# Substitutions in a minibinder against a Thermithiobacillus antitoxin

The target was the antitoxin of a type II RES/Xre toxin-antitoxin system from Thermithiobacillus.

Target sequence: MLDTRRIADVLGGPRVLGREIERTTEAIELVRDGLPTRVLDVIMARLDLSRDEVSAVAGIPLRTLARRQREEKLKPEESNRIYRLAQITAFAEDVFGDLDKAHHWLRKPNRALGGQVPLDLLDTDLGTAEIRNVLGRIAHGVHS

Starting binder sequence: MTDEELDEFSDQIEEIKKILTEEYGISDETFSDLADQVNEAYPVDTPVEITEEKLREYIERYLQ

Every structure and every effect on binding described here was computed rather than measured.

Round 1. Leu6 to Phe and Phe9 to Val, applied to the starting binder, yielded a looser predicted binder. In the first helix, Leu6 had rested against the target's Arg51, Leu62 and Arg63; the ring kept Arg51 but shifted toward Leu65, Ala66 and Gln69. Valine only grazed the target's Arg63, which Phe9 had leaned on, and the binder's Asp7 lost its salt bridge to Arg51. Moving bulk along the helix may have unseated it.

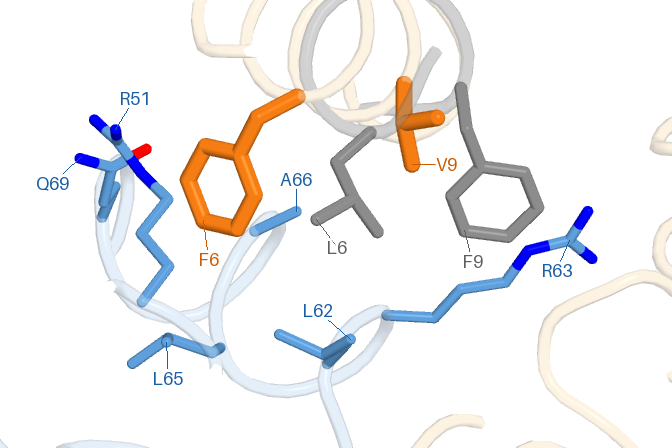
Leu6 to Phe and Phe9 to Val near the target's Arg51, Leu62 and Arg63, with old side chains gray, new ones orange and target residues blue. In every panel, a dashed line is a polar contact in that particular model; the text goes by what most predictions agree on, which may be fewer bonds.

Round 2. Following Leu6 to Arg and Phe9 to Ala, the binder was predicted to bind far more weakly, and it could not be placed reliably. The pair put a positive charge near the target's Arg51 and Arg63 and removed the ring that had covered Arg63. Either could have been costly.

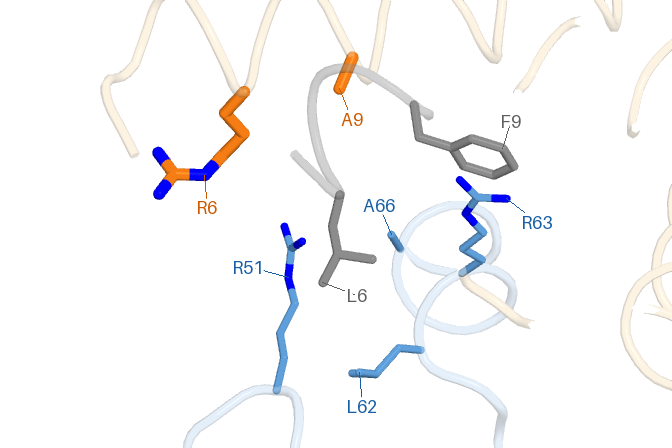
Leu6 to Arg and Phe9 to Ala laid onto the earlier pose, with the target's Arg51, Leu62, Arg63 and Ala66.

Round 3. When we introduced Asp7 to Lys and Asp11 to Gly, we saw much looser predicted binding, with no dependable docking. These aspartates had formed salt bridges with the target's Arg51 and Arg70, respectively. Lysine would be expected to repel arginine, while glycine offers no charge and tends to destabilize helices.

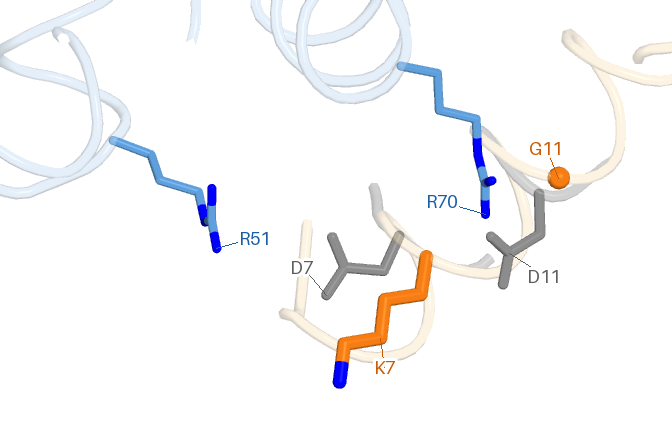
Asp7 to Lys and Asp11 to Gly, with the target's Arg51 and Arg70.

Round 4. The variant with Ser32 to Trp and Ala35 to Leu was strongly affinity-reducing in the model, and its position was uncertain. In the binder's second helix, Ser32 had hydrogen-bonded to the target's Arg67, Arg68 and Glu71, and Ala35 had sat against Arg67. Larger, greasy side chains probably crowded this polar patch.

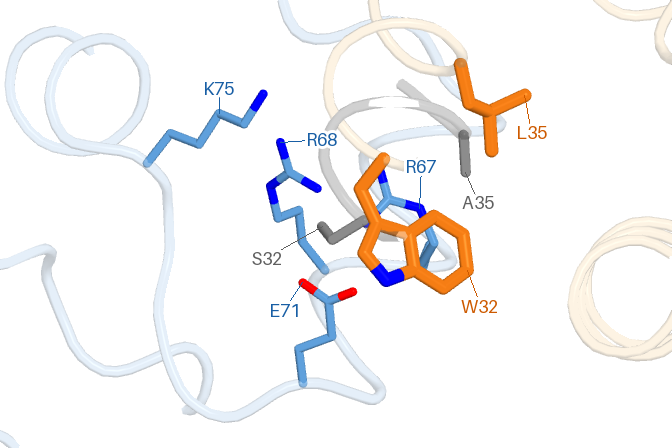
Ser32 to Trp and Ala35 to Leu, with the target's Arg67, Arg68, Glu71 and Lys75.

Round 5. The predicted outcome of Asp11 to Tyr and Asp36 to Gln was a large loss of binding, again without a trustworthy placement. Asp11 had paired with the target's Arg70, and Asp36 with Arg67, Arg68 and Lys75. Glutamine would ease a possible repulsion from the target's Glu78, but neither replacement could form salt bridges.

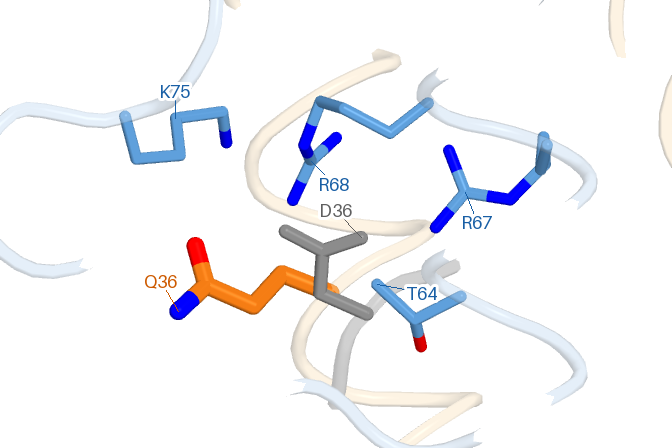
Asp36 to Gln laid onto the earlier pose, with the target's Thr64, Arg67, Arg68 and Lys75.

Round 6. Predicted binding after Asp28 to Asn and Thr51 to Ile was improved. Binder position 28 had no lasting contact in either form, and position 51, in the third helix, merely brushed the target's Arg63 before and after. The binder's Asp7 even lost a backbone hydrogen bond to Arg70, so the contacts did not explain the gain. This variant became the incumbent, the design to beat.

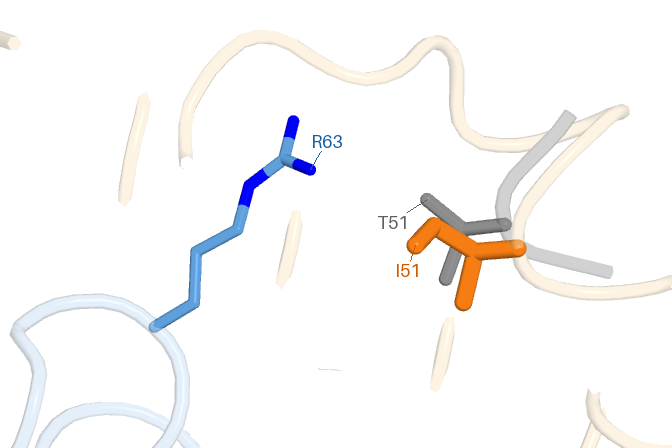
The binder's Thr51 to Ile, with the target's Arg63.

Round 7. Asn39 to Asp and Glu40 to Gln, applied to the incumbent, yielded a tighter predicted binder. Aspartate kept the asparagine's hydrogen bond to the target's Thr64, lay against Arg63 and added a salt bridge to Arg67. Binder position 40 gave up a faint touch on the target's Pro61. A similarly sized but negative side chain between arginines was the likelier cause, though it was not tested alone. Both substitutions were carried forward.

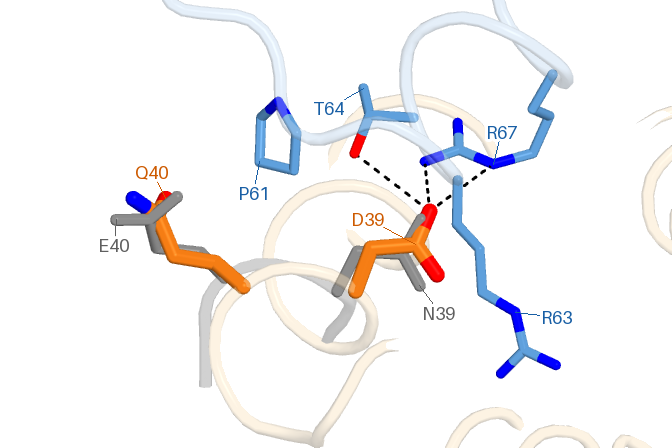
Asn39 to Asp and Glu40 to Gln, with the target's Pro61, Arg63, Thr64 and Arg67.

Round 8. Following Phe9 to Trp and Asp39 to Ser, the binder was expected to bind more weakly than the incumbent. Tryptophan still rested on the target's Arg63. Serine, short and neutral, hardly reached Arg63, Thr64 or Arg67, losing the aspartate's hydrogen bond and salt bridge, and the binder's Ala35 lost a backbone hydrogen bond to Arg67. That pointed toward position 39, without clearing the tryptophan.

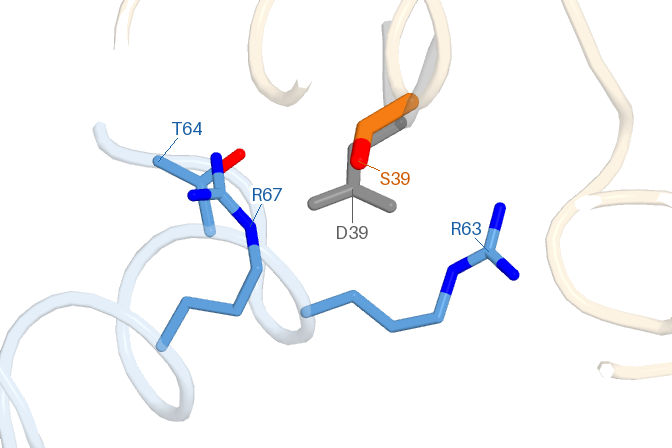
Asp39 to Ser, with the target's Arg63, Thr64 and Arg67.

Round 9. With Asp11 to Tyr and Glu14 to Asp, we saw steady predicted binding, and the incumbent stayed. Tyrosine gave up the salt bridge to the target's Arg70, while Asp14 settled against that arginine more closely than glutamate had, perhaps compensating. Since Tyr11 was tolerated here, Asp36 to Gln became the stronger suspect for round 5, although the backgrounds differed.

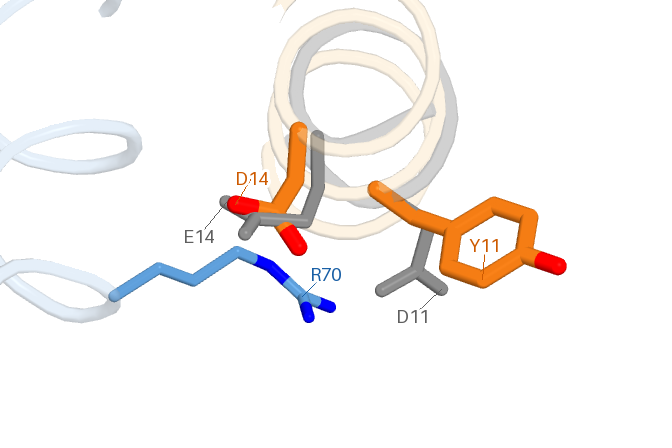
Asp11 to Tyr and Glu14 to Asp, with the target's Arg70.

Round 10. The variant with Phe9 to Met and Thr30 to Val was computed to be affinity-neutral and was not kept. Methionine took the ring's place against the target's Arg63, and binder position 30 stayed clear of the target. The binder's Asp39 gained a salt bridge to Arg63, but Leu6, Ser10 and Ile13 each lost some packing, which may have balanced it.

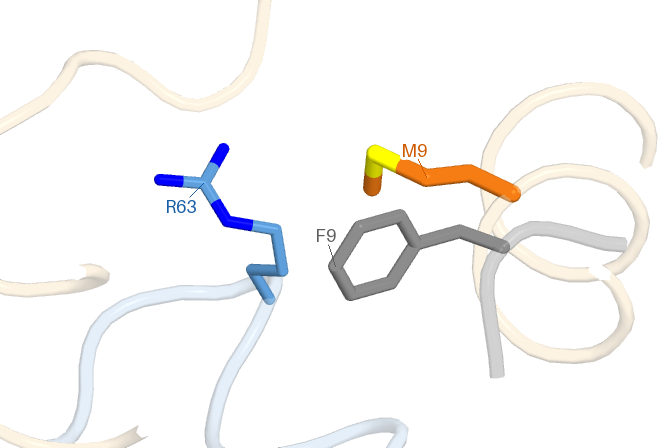
Phe9 to Met, with the target's Arg63.

Round 11. The modelled outcome of Phe9 to Leu and Gln12 to Gly was no real change in binding, so the incumbent stood. Leucine also covered the target's Arg63, and binder position 12 made no persistent contact either way. Again Asp39 gained a salt bridge to Arg63 while Leu6 and Ser10 lost packing. Position 9 apparently did not need an aromatic ring.

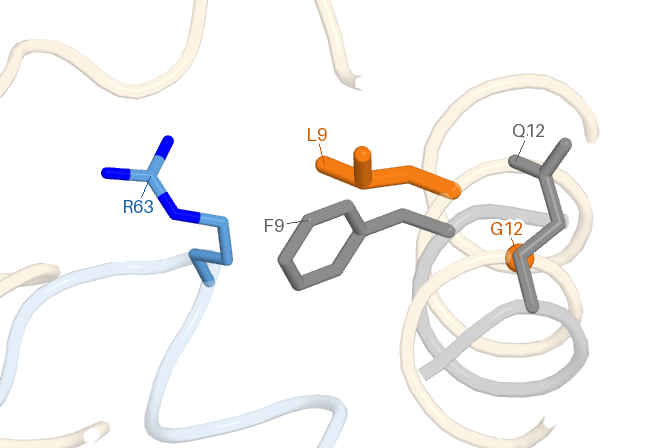
Phe9 to Leu and Gln12 to Gly, with the target's Arg63.

Round 12. Predicted binding after Asp39 to Met and Asp45 to Ile was sharply reduced, and no reliable complex emerged. Asp45, in a binder loop, had only skimmed the target's Arg63, whereas Asp39 had engaged Arg63, Thr64 and Arg67. Methionine could not reproduce that polar bonding, plausibly the greater loss.

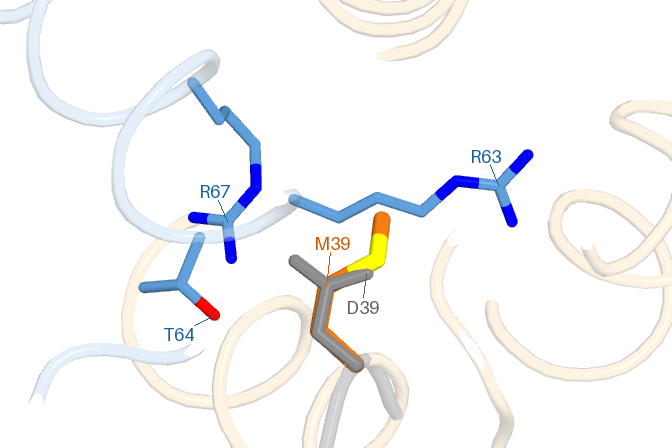
Asp39 to Met laid onto the earlier pose, with the target's Arg63, Thr64 and Arg67.

Round 13. Ile13 to Val and Glu14 to Arg yielded a looser predicted binder. Isoleucine had lain against the target's Arg67, which the shorter valine scarcely reached. Arg14 brought a positive charge close to the target's Arg70, where glutamate had offered a negative one. Lost packing and repulsion may both have contributed.

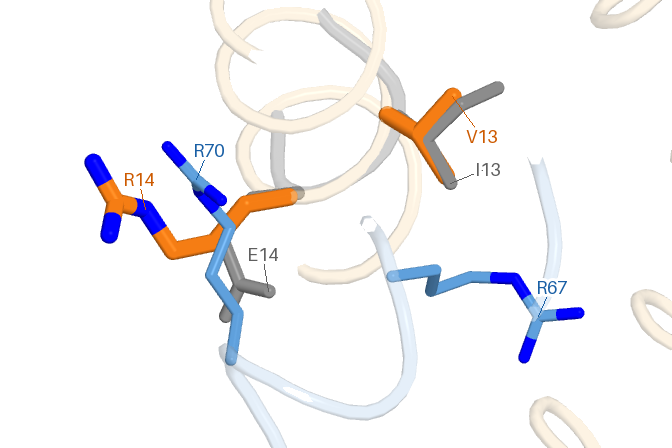
Ile13 to Val and Glu14 to Arg, with the target's Arg67 and Arg70.

Round 14. Following Ser10 to Phe and Asp39 to Gln, the binder was predicted to bind far more weakly and had no convincing position. Ser10 had fitted against the target's Ala66 and hydrogen-bonded to Arg70, so a ring may have been too large. Glutamine, longer than aspartate and uncharged, could not keep the salt bridge to the target's Arg67.

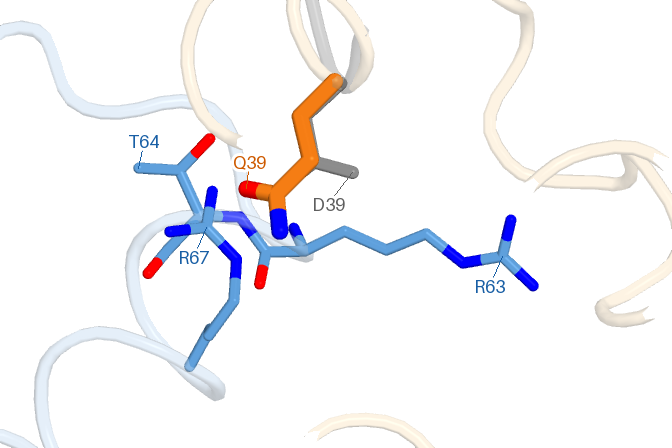
Asp39 to Gln laid onto the earlier pose, with the target's Arg63, Thr64 and Arg67.

Round 15. When we introduced Leu6 to Phe and Asp7 to Pro, we saw much looser predicted binding. Neither new residue stayed in contact: Leu6's packing and Asp7's bonds to the target's Arg51 and Arg70 vanished, as did contacts from the binder's Asp3 and Ser10. Proline may have distorted the first helix, though Phe6 had also accompanied a predicted loss in round 1.

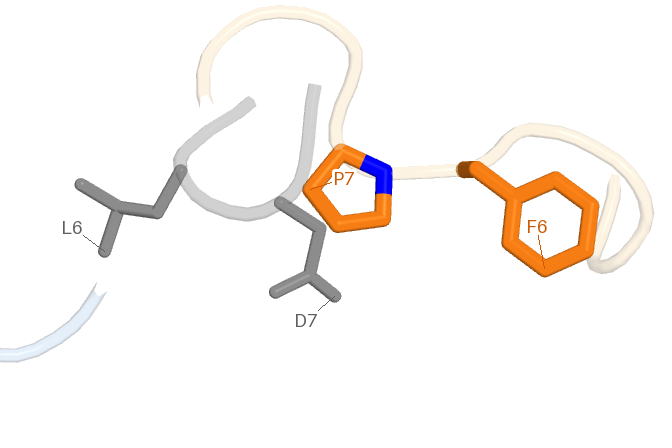
Leu6 to Phe and Asp7 to Pro, with the old binder laid onto the new pose.

Round 16. The variant with Phe9 to Met and Ser10 to Thr was affinity-enhancing in the model and became the incumbent. Methionine stayed against the target's Arg63, and threonine kept the packing on Ala66 and Arg70 without serine's hydrogen bond. The binder's Ile13 moved from Arg67 to Arg63, and Asp39 gained a salt bridge to Arg63 and a hydrogen bond to Thr64's backbone. Met9 had appeared without benefit in round 10, hinting that threonine or the pairing mattered.

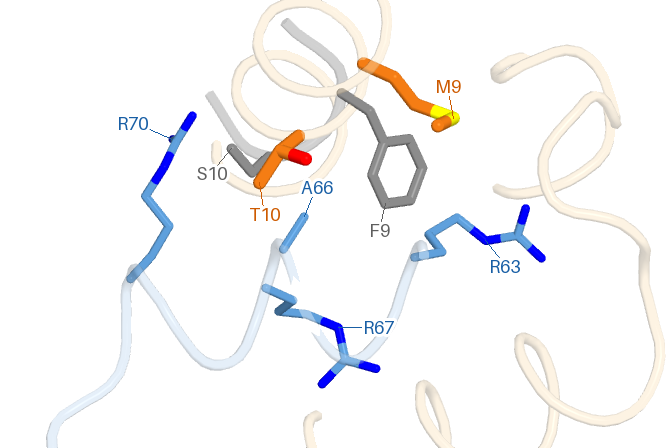
Phe9 to Met and Ser10 to Thr, with the target's Arg63, Ala66, Arg67 and Arg70.

That design was the best overall, carrying the substitutions from rounds 6, 7 and 16. It was predicted to bind far better than the starting binder, with a confidently modelled interface.

Final binder sequence: MTDEELDEMTDQIEEIKKILTEEYGISNETFSDLADQVDQAYPVDTPVEIIEEKLREYIERYLQ

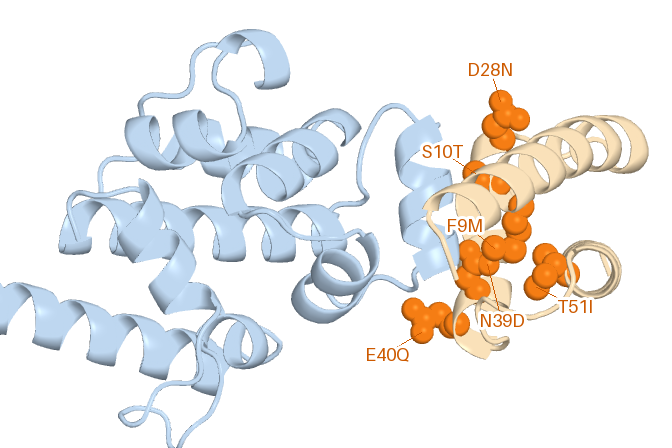
The final complex, with the target pale blue, the binder pale orange and side chains that differ from the start as orange spheres.

Against this arginine-rich surface, the predictions favored well-placed acids on the binder: Asp3 and Asp7 for the target's Arg51, Asp33 for Lys75, Asp36 for Arg67, Arg68 and Lys75, and Asp39 for Arg63, Thr64 and Arg67. Binder Asp11 paired with Arg70 but appeared more replaceable.

They also favored moderate hydrophobic side chains on the binder's first helix: leucine at 6 against the target's Arg51, Leu62 and Ala66, and methionine at 9 and isoleucine at 13 against Arg63. Phenylalanine or leucine also served at 9. Small residues suited binder positions 10, 32 and 35, while the backbone of binder residues 42 to 44 hydrogen-bonded to Arg63.

Since substitutions came in pairs, individual blame remained an inference. Still, the predictions favored avoiding positive charge at binder positions 6, 7 and 14, bulky residues at 10, 32 and 35, proline in the first helix, and removal of the acid at 36 or 39.